Minibinder substitutions against a Deinococcus WD40 protein

Our target is the anaphase-promoting complex subunit 4 WD40 domain-containing protein from an unclassified Deinococcus.

Here is its sequence, which may be a single domain: MGSGQANLPWQGLQLAMGRGGSRAVISLTQGQYTLSILLPGATGPSRSITLPGSGMALDLNMRFSPDGKKLAVISQGRNVWLLDTATLSVLAKAGPFVDSTRTLAWSADGRELAVGAGLSGDGAITVFTVK

And here is the starting minibinder, 67 residues long: PSPALLRRFYERILEKFRRGELPESVIKRLARLRARPDGGVRIDVTNDDGSADTLYYSEAQIYEFIQ

In silico complex, binder last:
Amino acid sequence: MGSGQANLPWQGLQLAMGRGGSRAVISLTQGQYTLSILLPGATGPSRSITLPGSGMALDLNMRFSPDGKKLAVISQGRNVWLLDTATLSVLAKAGPFVDSTRTLAWSADGRELAVGAGLSGDGAITVFTVK
Amino acid sequence: PSPALLRRFYERILEKFRRGELPESVIKRLARLRARPDGGVRIDVTNDDGSADTLYYSEAQIYEFIQ
Repeated sequence: MGSGQANLPWQGLQLAMGRGGSRAVISLTQGQYTLSILLPGATGPSRSITLPGSGMALDLNMRFSPDGKKLAVISQGRNVWLLDTATLSVLAKAGPFVDSTRTLAWSADGRELAVGAGLSGDGAITVFTVK
Repeated sequence: PSPALLRRFYERILEKFRRGELPESVIKRLARLRARPDGGVRIDVTNDDGSADTLYYSEAQIYEFIQ
């Protein structure tokens, strides 16, 4: 028997789970991609921004760094944005990538971010140092 | 390799990267993975100092890797 959490009040295009139950959600609202942070247990966002860029997002993905302080985001135009989780300010940008970006992986210590991109039959993994 | 197998190989590489278990020689700064007609994969690696390496995994080695 489910108790506790009711149905979430919103549905996102992409979701990332962070430490302690924080969530990052990308949604499409009135033609704009919105990134929202939801605190543990919350039914609505505590912070939101319009994702940088324009046009259709072909791939959306995001990953919190291991300590939860940074969020890596694949968005429009095959760019990867690195955001401060607390403020959603942009810390860095990688891209645009020639290949379709597909996935993100943080190293265990949070000091490196791997970006996986590929075309049919090919792929590339680029590793960035993160301060 | 089939598209499904290539995807599993790719995902396994990233899983090992996340865990700190990936040999440095596979990814250092940039690795380009290219499917070969014989079922294997070629990996062209650019190292931090700008030097390049080429690695080859046969289809059998890919199956061993993704276990």

All the structures and outcomes that follow are computed predictions, and none has been checked by experiment.

We begin with F17Q, in the binder's first helix, and the calculation disfavors it. An aromatic ring gives way to a polar amide, but neither version can be placed on the target with confidence, so we have no contacts to explain the result. The starting design remains the running best.

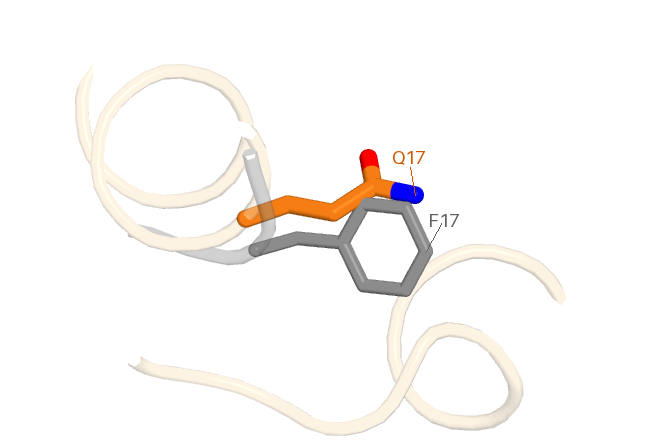
F17Q, with the old binder laid onto the new pose, the old side chain gray and the new one orange; target residues, blue in close-ups, are too distant to appear here. Throughout, dashed lines are the polar contacts of just the one model drawn; some don't hold up in repeat predictions, and the text doesn't count them.

Next comes R29T, in the binder's first strand, which is also disfavored. Threonine generally suits a strand, yet the binder's position is uncertain both before and after, and the reason stays open. We keep arginine.

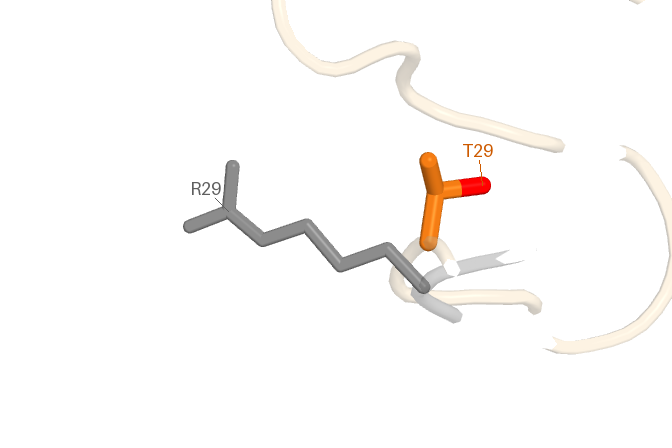
The binder's R29T substitution, with no target residue near enough to draw.

Round three tries R18A in the first helix, and the calculation strongly favors it. The binder now takes up a well-defined position, with the backbone of its A18 hydrogen-bonded to the backbone of target A108. That bond needs no particular side chain, so the benefit probably comes from removing an arginine that suited this spot poorly. This becomes the running best.

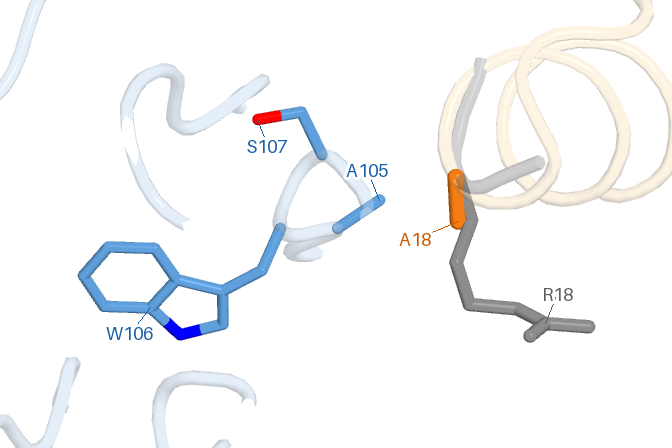
R18A beside target residues A105, W106 and S107.

With Y10E, in the same helix, the calculation is indifferent. The binder's tyrosine hydrogen-bonds to the backbone of target G123 and rests against target I125. Glutamate keeps the I125 contact and trades the hydrogen bond for a salt bridge to target R102. Meanwhile, binder L6 meets target D122, and binder L14 leaves target T103. The gains and losses may simply cancel, and we do not keep the substitution.

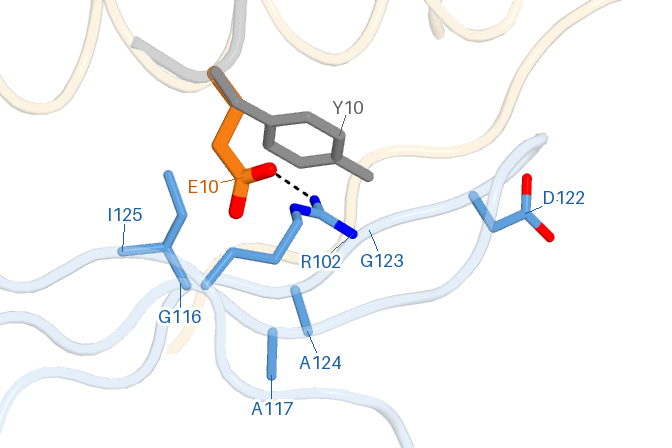
Y10E among target residues R102, G116, A117 and D122 through I125.

At the same position, Y10Q is favored by the calculation. Glutamine gives up the tyrosine's bond to target G123, lies against target G116 and I125, and hydrogen-bonds to the target backbone at A117 and A124. Binder L6 gains contact with target D122, while binder R34 loses it. A slimmer polar side chain may fit this stretch of backbone more easily than a ring, though that does not show the new bonds to be necessary. Y10Q joins R18A in the running best.

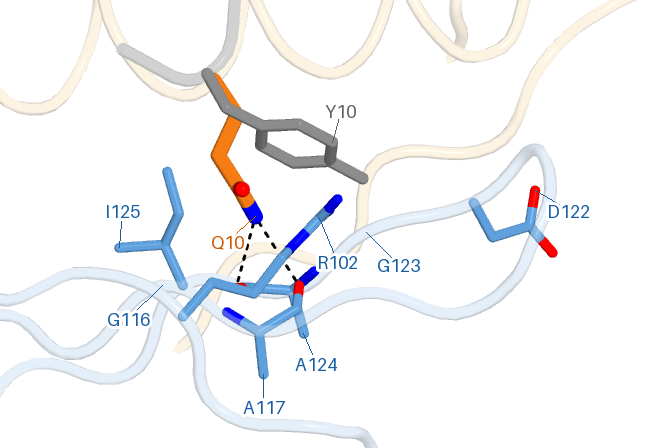
Y10Q with target residues including G116, A117, G123, A124 and I125.

Round six changes a binder loop with E24R/K28G, and the calculation favors the pair. Binder E24 has no lasting partner on the target, whereas arginine forms a salt bridge with target E112. Position 28 only grazes target V127, as lysine or as glycine. Replacing a negative charge with a positive one near a target glutamate is a plausible explanation, but the substitutions arrive together and we cannot credit either alone. Both are carried forward.

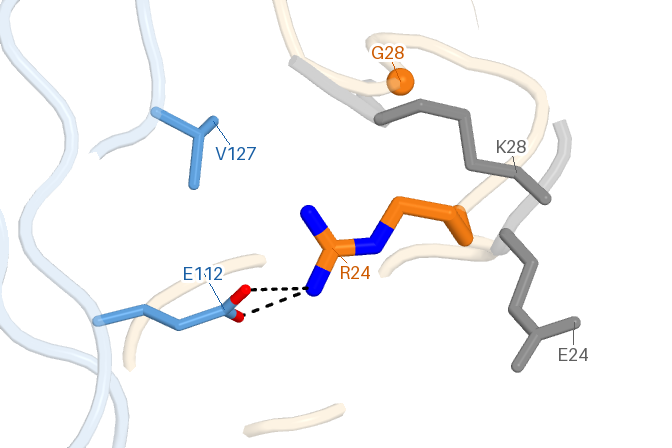
E24R/K28G with the target's E112 and V127.

Back in the helix, F17V is strongly disfavored. In the running best, the phenylalanine ring nestles against target A105, W106, S107, E112, A114 and V127. Valine makes no persistent contact there, and the backbone bond from binder A18 to target A108 goes too. Binder R24 picks up target V127, apparently without making up the loss. Valine seems too short to cover this patch, so F17 stays.

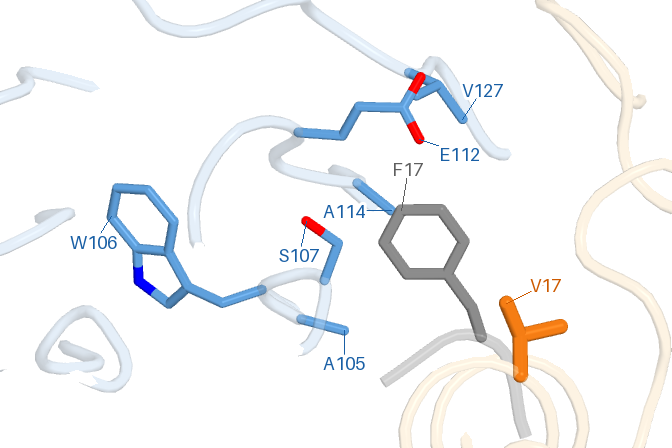
F17V facing target A105, W106, S107, E112, A114 and V127.

The pair P3H/L30I comes out about even. In the helix, histidine reaches target S120, where proline had no stable contact. In the strand, leucine sits against target T126, while isoleucine only brushes I125 and T126. A salt bridge also appears between binder R34 and target D122. These changes may offset one another or may each matter little, and we keep neither substitution.

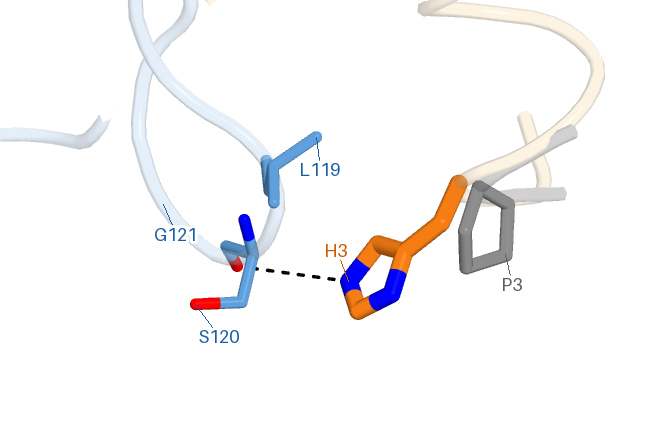
P3H near target L119, S120 and G121.

Round nine, R29I, is neutral in the calculation. Either residue makes the same backbone hydrogen bond to target V127, which suggests that this position contributes through strand pairing more than through its side chain. Binder R7 gains contact with target R102, and binder R34 forms a salt bridge to target D122, without a clear benefit. The running best is unchanged.

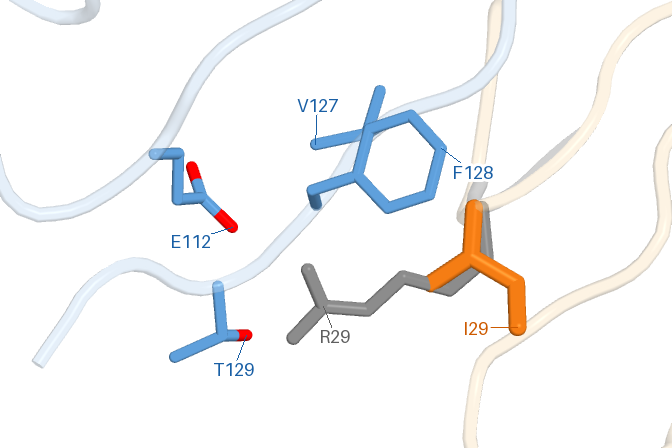
R29I alongside target E112, V127, F128 and T129.

Further along the strand we try A31Y/R32Q, which the calculation disfavors by a wide margin. Tyrosine preserves alanine's backbone bond to target I125 and adds side-chain contact with it. Position 32 goes from skimming target G123 and A124 to skimming only G123. However, binder I27 loses target I125 and V127, and binder L33 also loses I125. The bulky ring may be displacing its neighbors from this hydrophobic surface, although we cannot separate its effect from that of R32Q. We drop both.

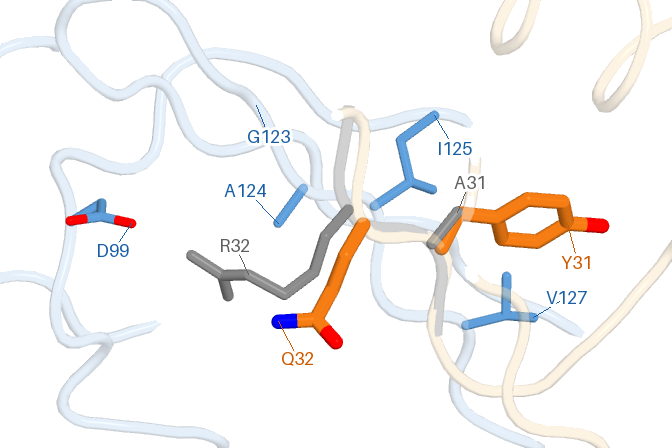
A31Y/R32Q with target D99, G123, A124, I125 and V127.

Now take F17L: the calculation disfavors it. Leucine is hydrophobic, but of the broad patch that phenylalanine covers, it manages only a light touch on target W106. The bond between binder A18 and target A108 is lost again. Binder R7, L14 and R24 gain contacts with target R102, T103 and V127, respectively, but these do not appear to compensate. We can infer that the ring's size and flat shape matter beyond its greasiness, and we retain F17.

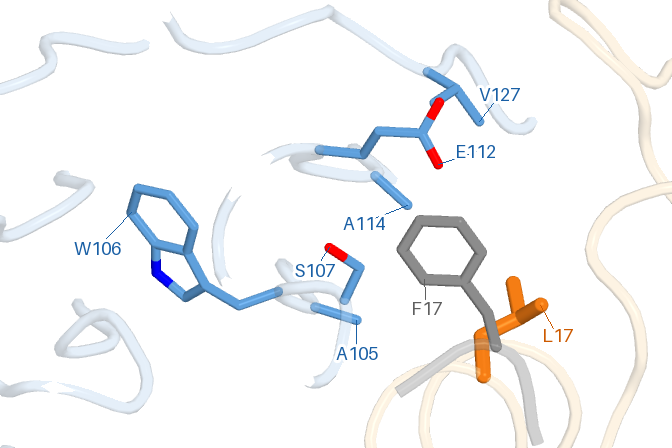
F17L against target A105 through S107, E112, A114 and V127.

Q10S is neither favored nor disfavored. Glutamine's hydrogen bonds to target A117 and A124 and its contact with I125 give way to a serine lying against target L119. Elsewhere, binder L14 meets target T103, and binder R34 hydrogen-bonds to the backbone of target G123, which binder L33 stops leaning on. So the glutamine's bonds seem replaceable when a small polar residue finds other contacts. With no advantage to switching, Q10 stays.

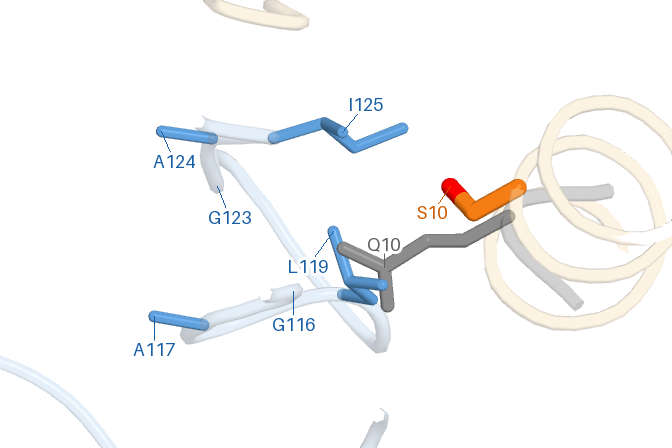
Q10S among target G116, A117, L119 and G123 through I125.

Round thirteen combines F17H/A31L and is heavily disfavored. Where we had the ring on its patch around target W106, and binder A31 paired with target I125, we now have no reliable placement of the binder at all. Histidine is smaller and more polar than phenylalanine, and leucine is bulkier than alanine. Either change, or both, could be responsible, and neither is kept.

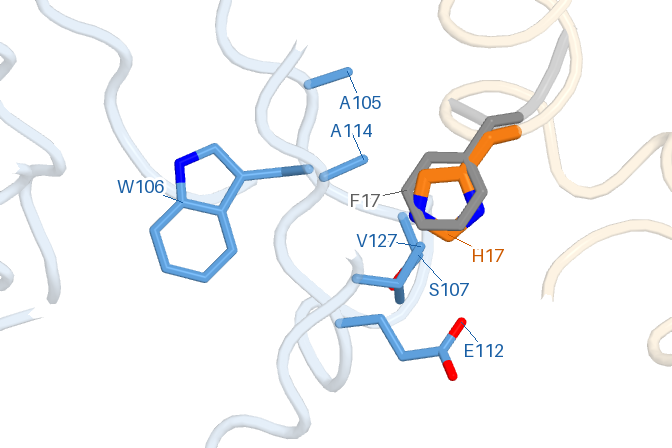
F17H with target A105, W106, S107, E112, A114 and V127.

For L30Y/L33Y, both in the strand, the calculation shows no real preference. Binder position 30 keeps its contact with target T126 and extends to A124. Position 33 holds its backbone bond to target G123 and its packing against G123 and I125, and it too reaches A124. There seems to be room for rings here, but the added contact brings no evident reward. The leucines remain.

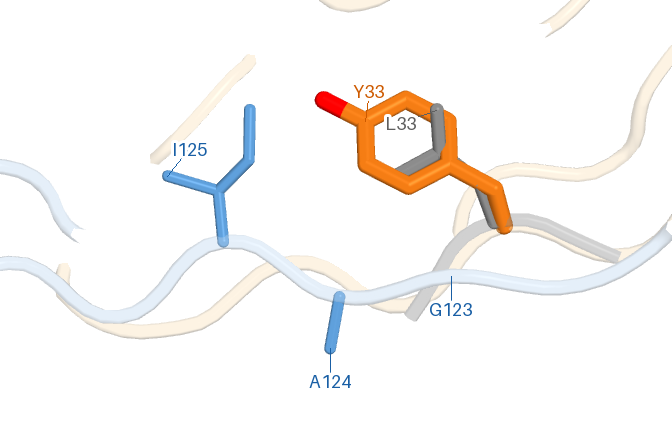
L33Y next to target G123, A124 and I125.

F17G removes a helix side chain altogether, and the calculation strongly disfavors it. Glycine holds on to none of the target surface that the ring covered, and the only gain is binder L14 touching target T103. Glycine also tends to loosen a helix, but lost packing is the likelier common thread with valine and leucine. We stay with phenylalanine.

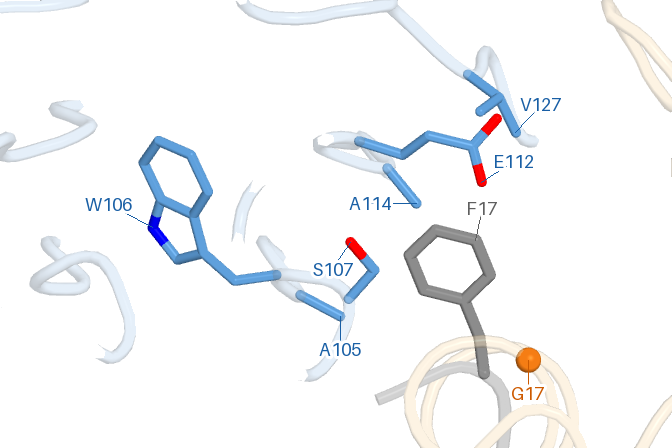
F17G opposite target A105 through S107, E112, A114 and V127.

With A18E, the result is essentially level. In place of alanine's backbone bond to target A108, glutamate makes a salt bridge with target R63, and binder R34 pairs with target D122. Position 18 can therefore take a longer side chain. That suggests the original arginine's difficulty may have been its positive charge near target R63, more than its size. A18 stays in the running best.

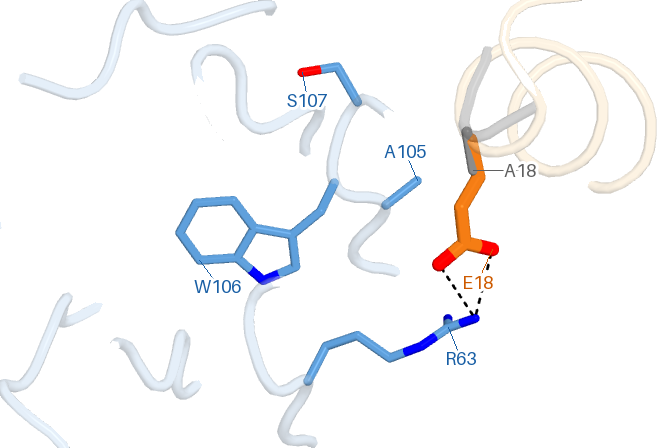
A18E with target R63, A105, W106 and S107.

On its own, L33Y makes little difference to the calculation. Tyrosine retains leucine's backbone bond to target G123 and its contacts with G123 and I125, while spreading onto target D122 and A124. Binder Q10, however, lets go of target A117, A124 and I125 and bonds to the backbone of D122 instead. The two binder side chains may be competing for the same space. We keep L33.

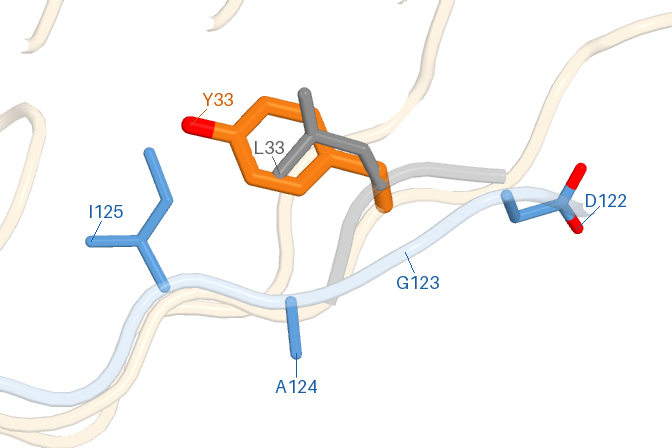
L33Y beside target D122, G123, A124 and I125.

Round eighteen tries Q10E, and the calculation treats it as a near tie. Glutamate still lies against target I125 but loses the hydrogen bonds to the target backbone at A117 and A124, perhaps because a carboxylate cannot donate them as an amide can. Binder P3 gains contact with target S120. Again those bonds look dispensable, and the running best keeps its glutamine.

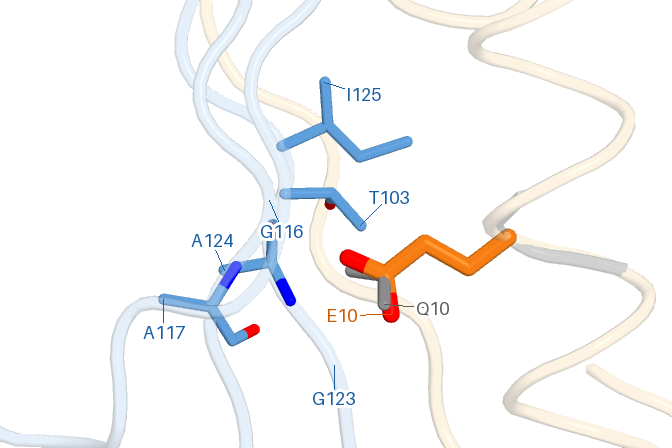
Q10E among target T103, G116, A117 and G123 through I125.

The best design overall is thus the one from round six, carrying Y10Q/R18A/E24R/K28G. The calculation strongly favors it over the start and predicts its interface with confidence.

Here is its sequence: PSPALLRRFQERILEKFARGELPRSVIGRLARLRARPDGGVRIDVTNDDGSADTLYYSEAQIYEFIQ

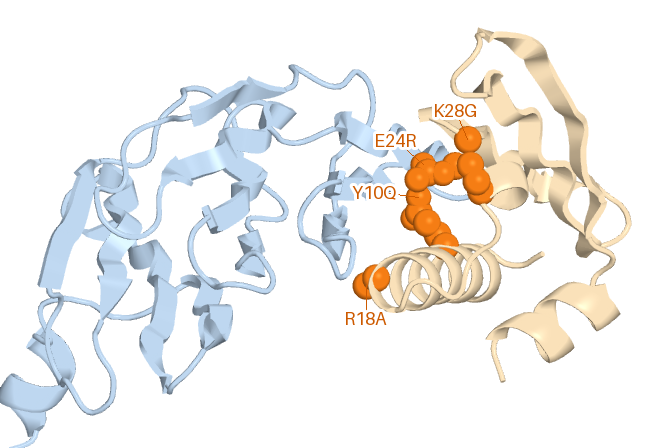
The whole final complex, with the target pale blue, the binder pale orange and the side chains that differ from the start as orange spheres.

So what does this target want from a binder? The predictions favor a strand that pairs with the target's backbone, together with a helix that covers the neighboring surface. Binder R29, A31, L33 and A35 make backbone hydrogen bonds to target V127, I125, G123 and G121, respectively. Hydrophobic side chains at binder I13, L14, I27 and L33 gather around target I125, while binder L6 rests on target G121 and D122, and binder L30 on target T126. The clearest side-chain preference is for phenylalanine at binder position 17, spanning the patch around target A105, W106 and V127.

Around that core, the predictions favor alanine at binder position 18, with glutamate doing about as well, and glutamine at 10, with serine or glutamate comparable in the final design. They also favor arginine at 24, facing target E112, in combination with glycine at 28. They argue against arginine at 18 and against shrinking F17. Alanine is the prudent choice at 31, since both variants with a larger residue there fare much worse, though each carries another substitution. And an added contact is not enough reason for a change: rings at 30 and 33, or a salt bridge from binder R34 to target D122, appear in designs that the calculation likes no better.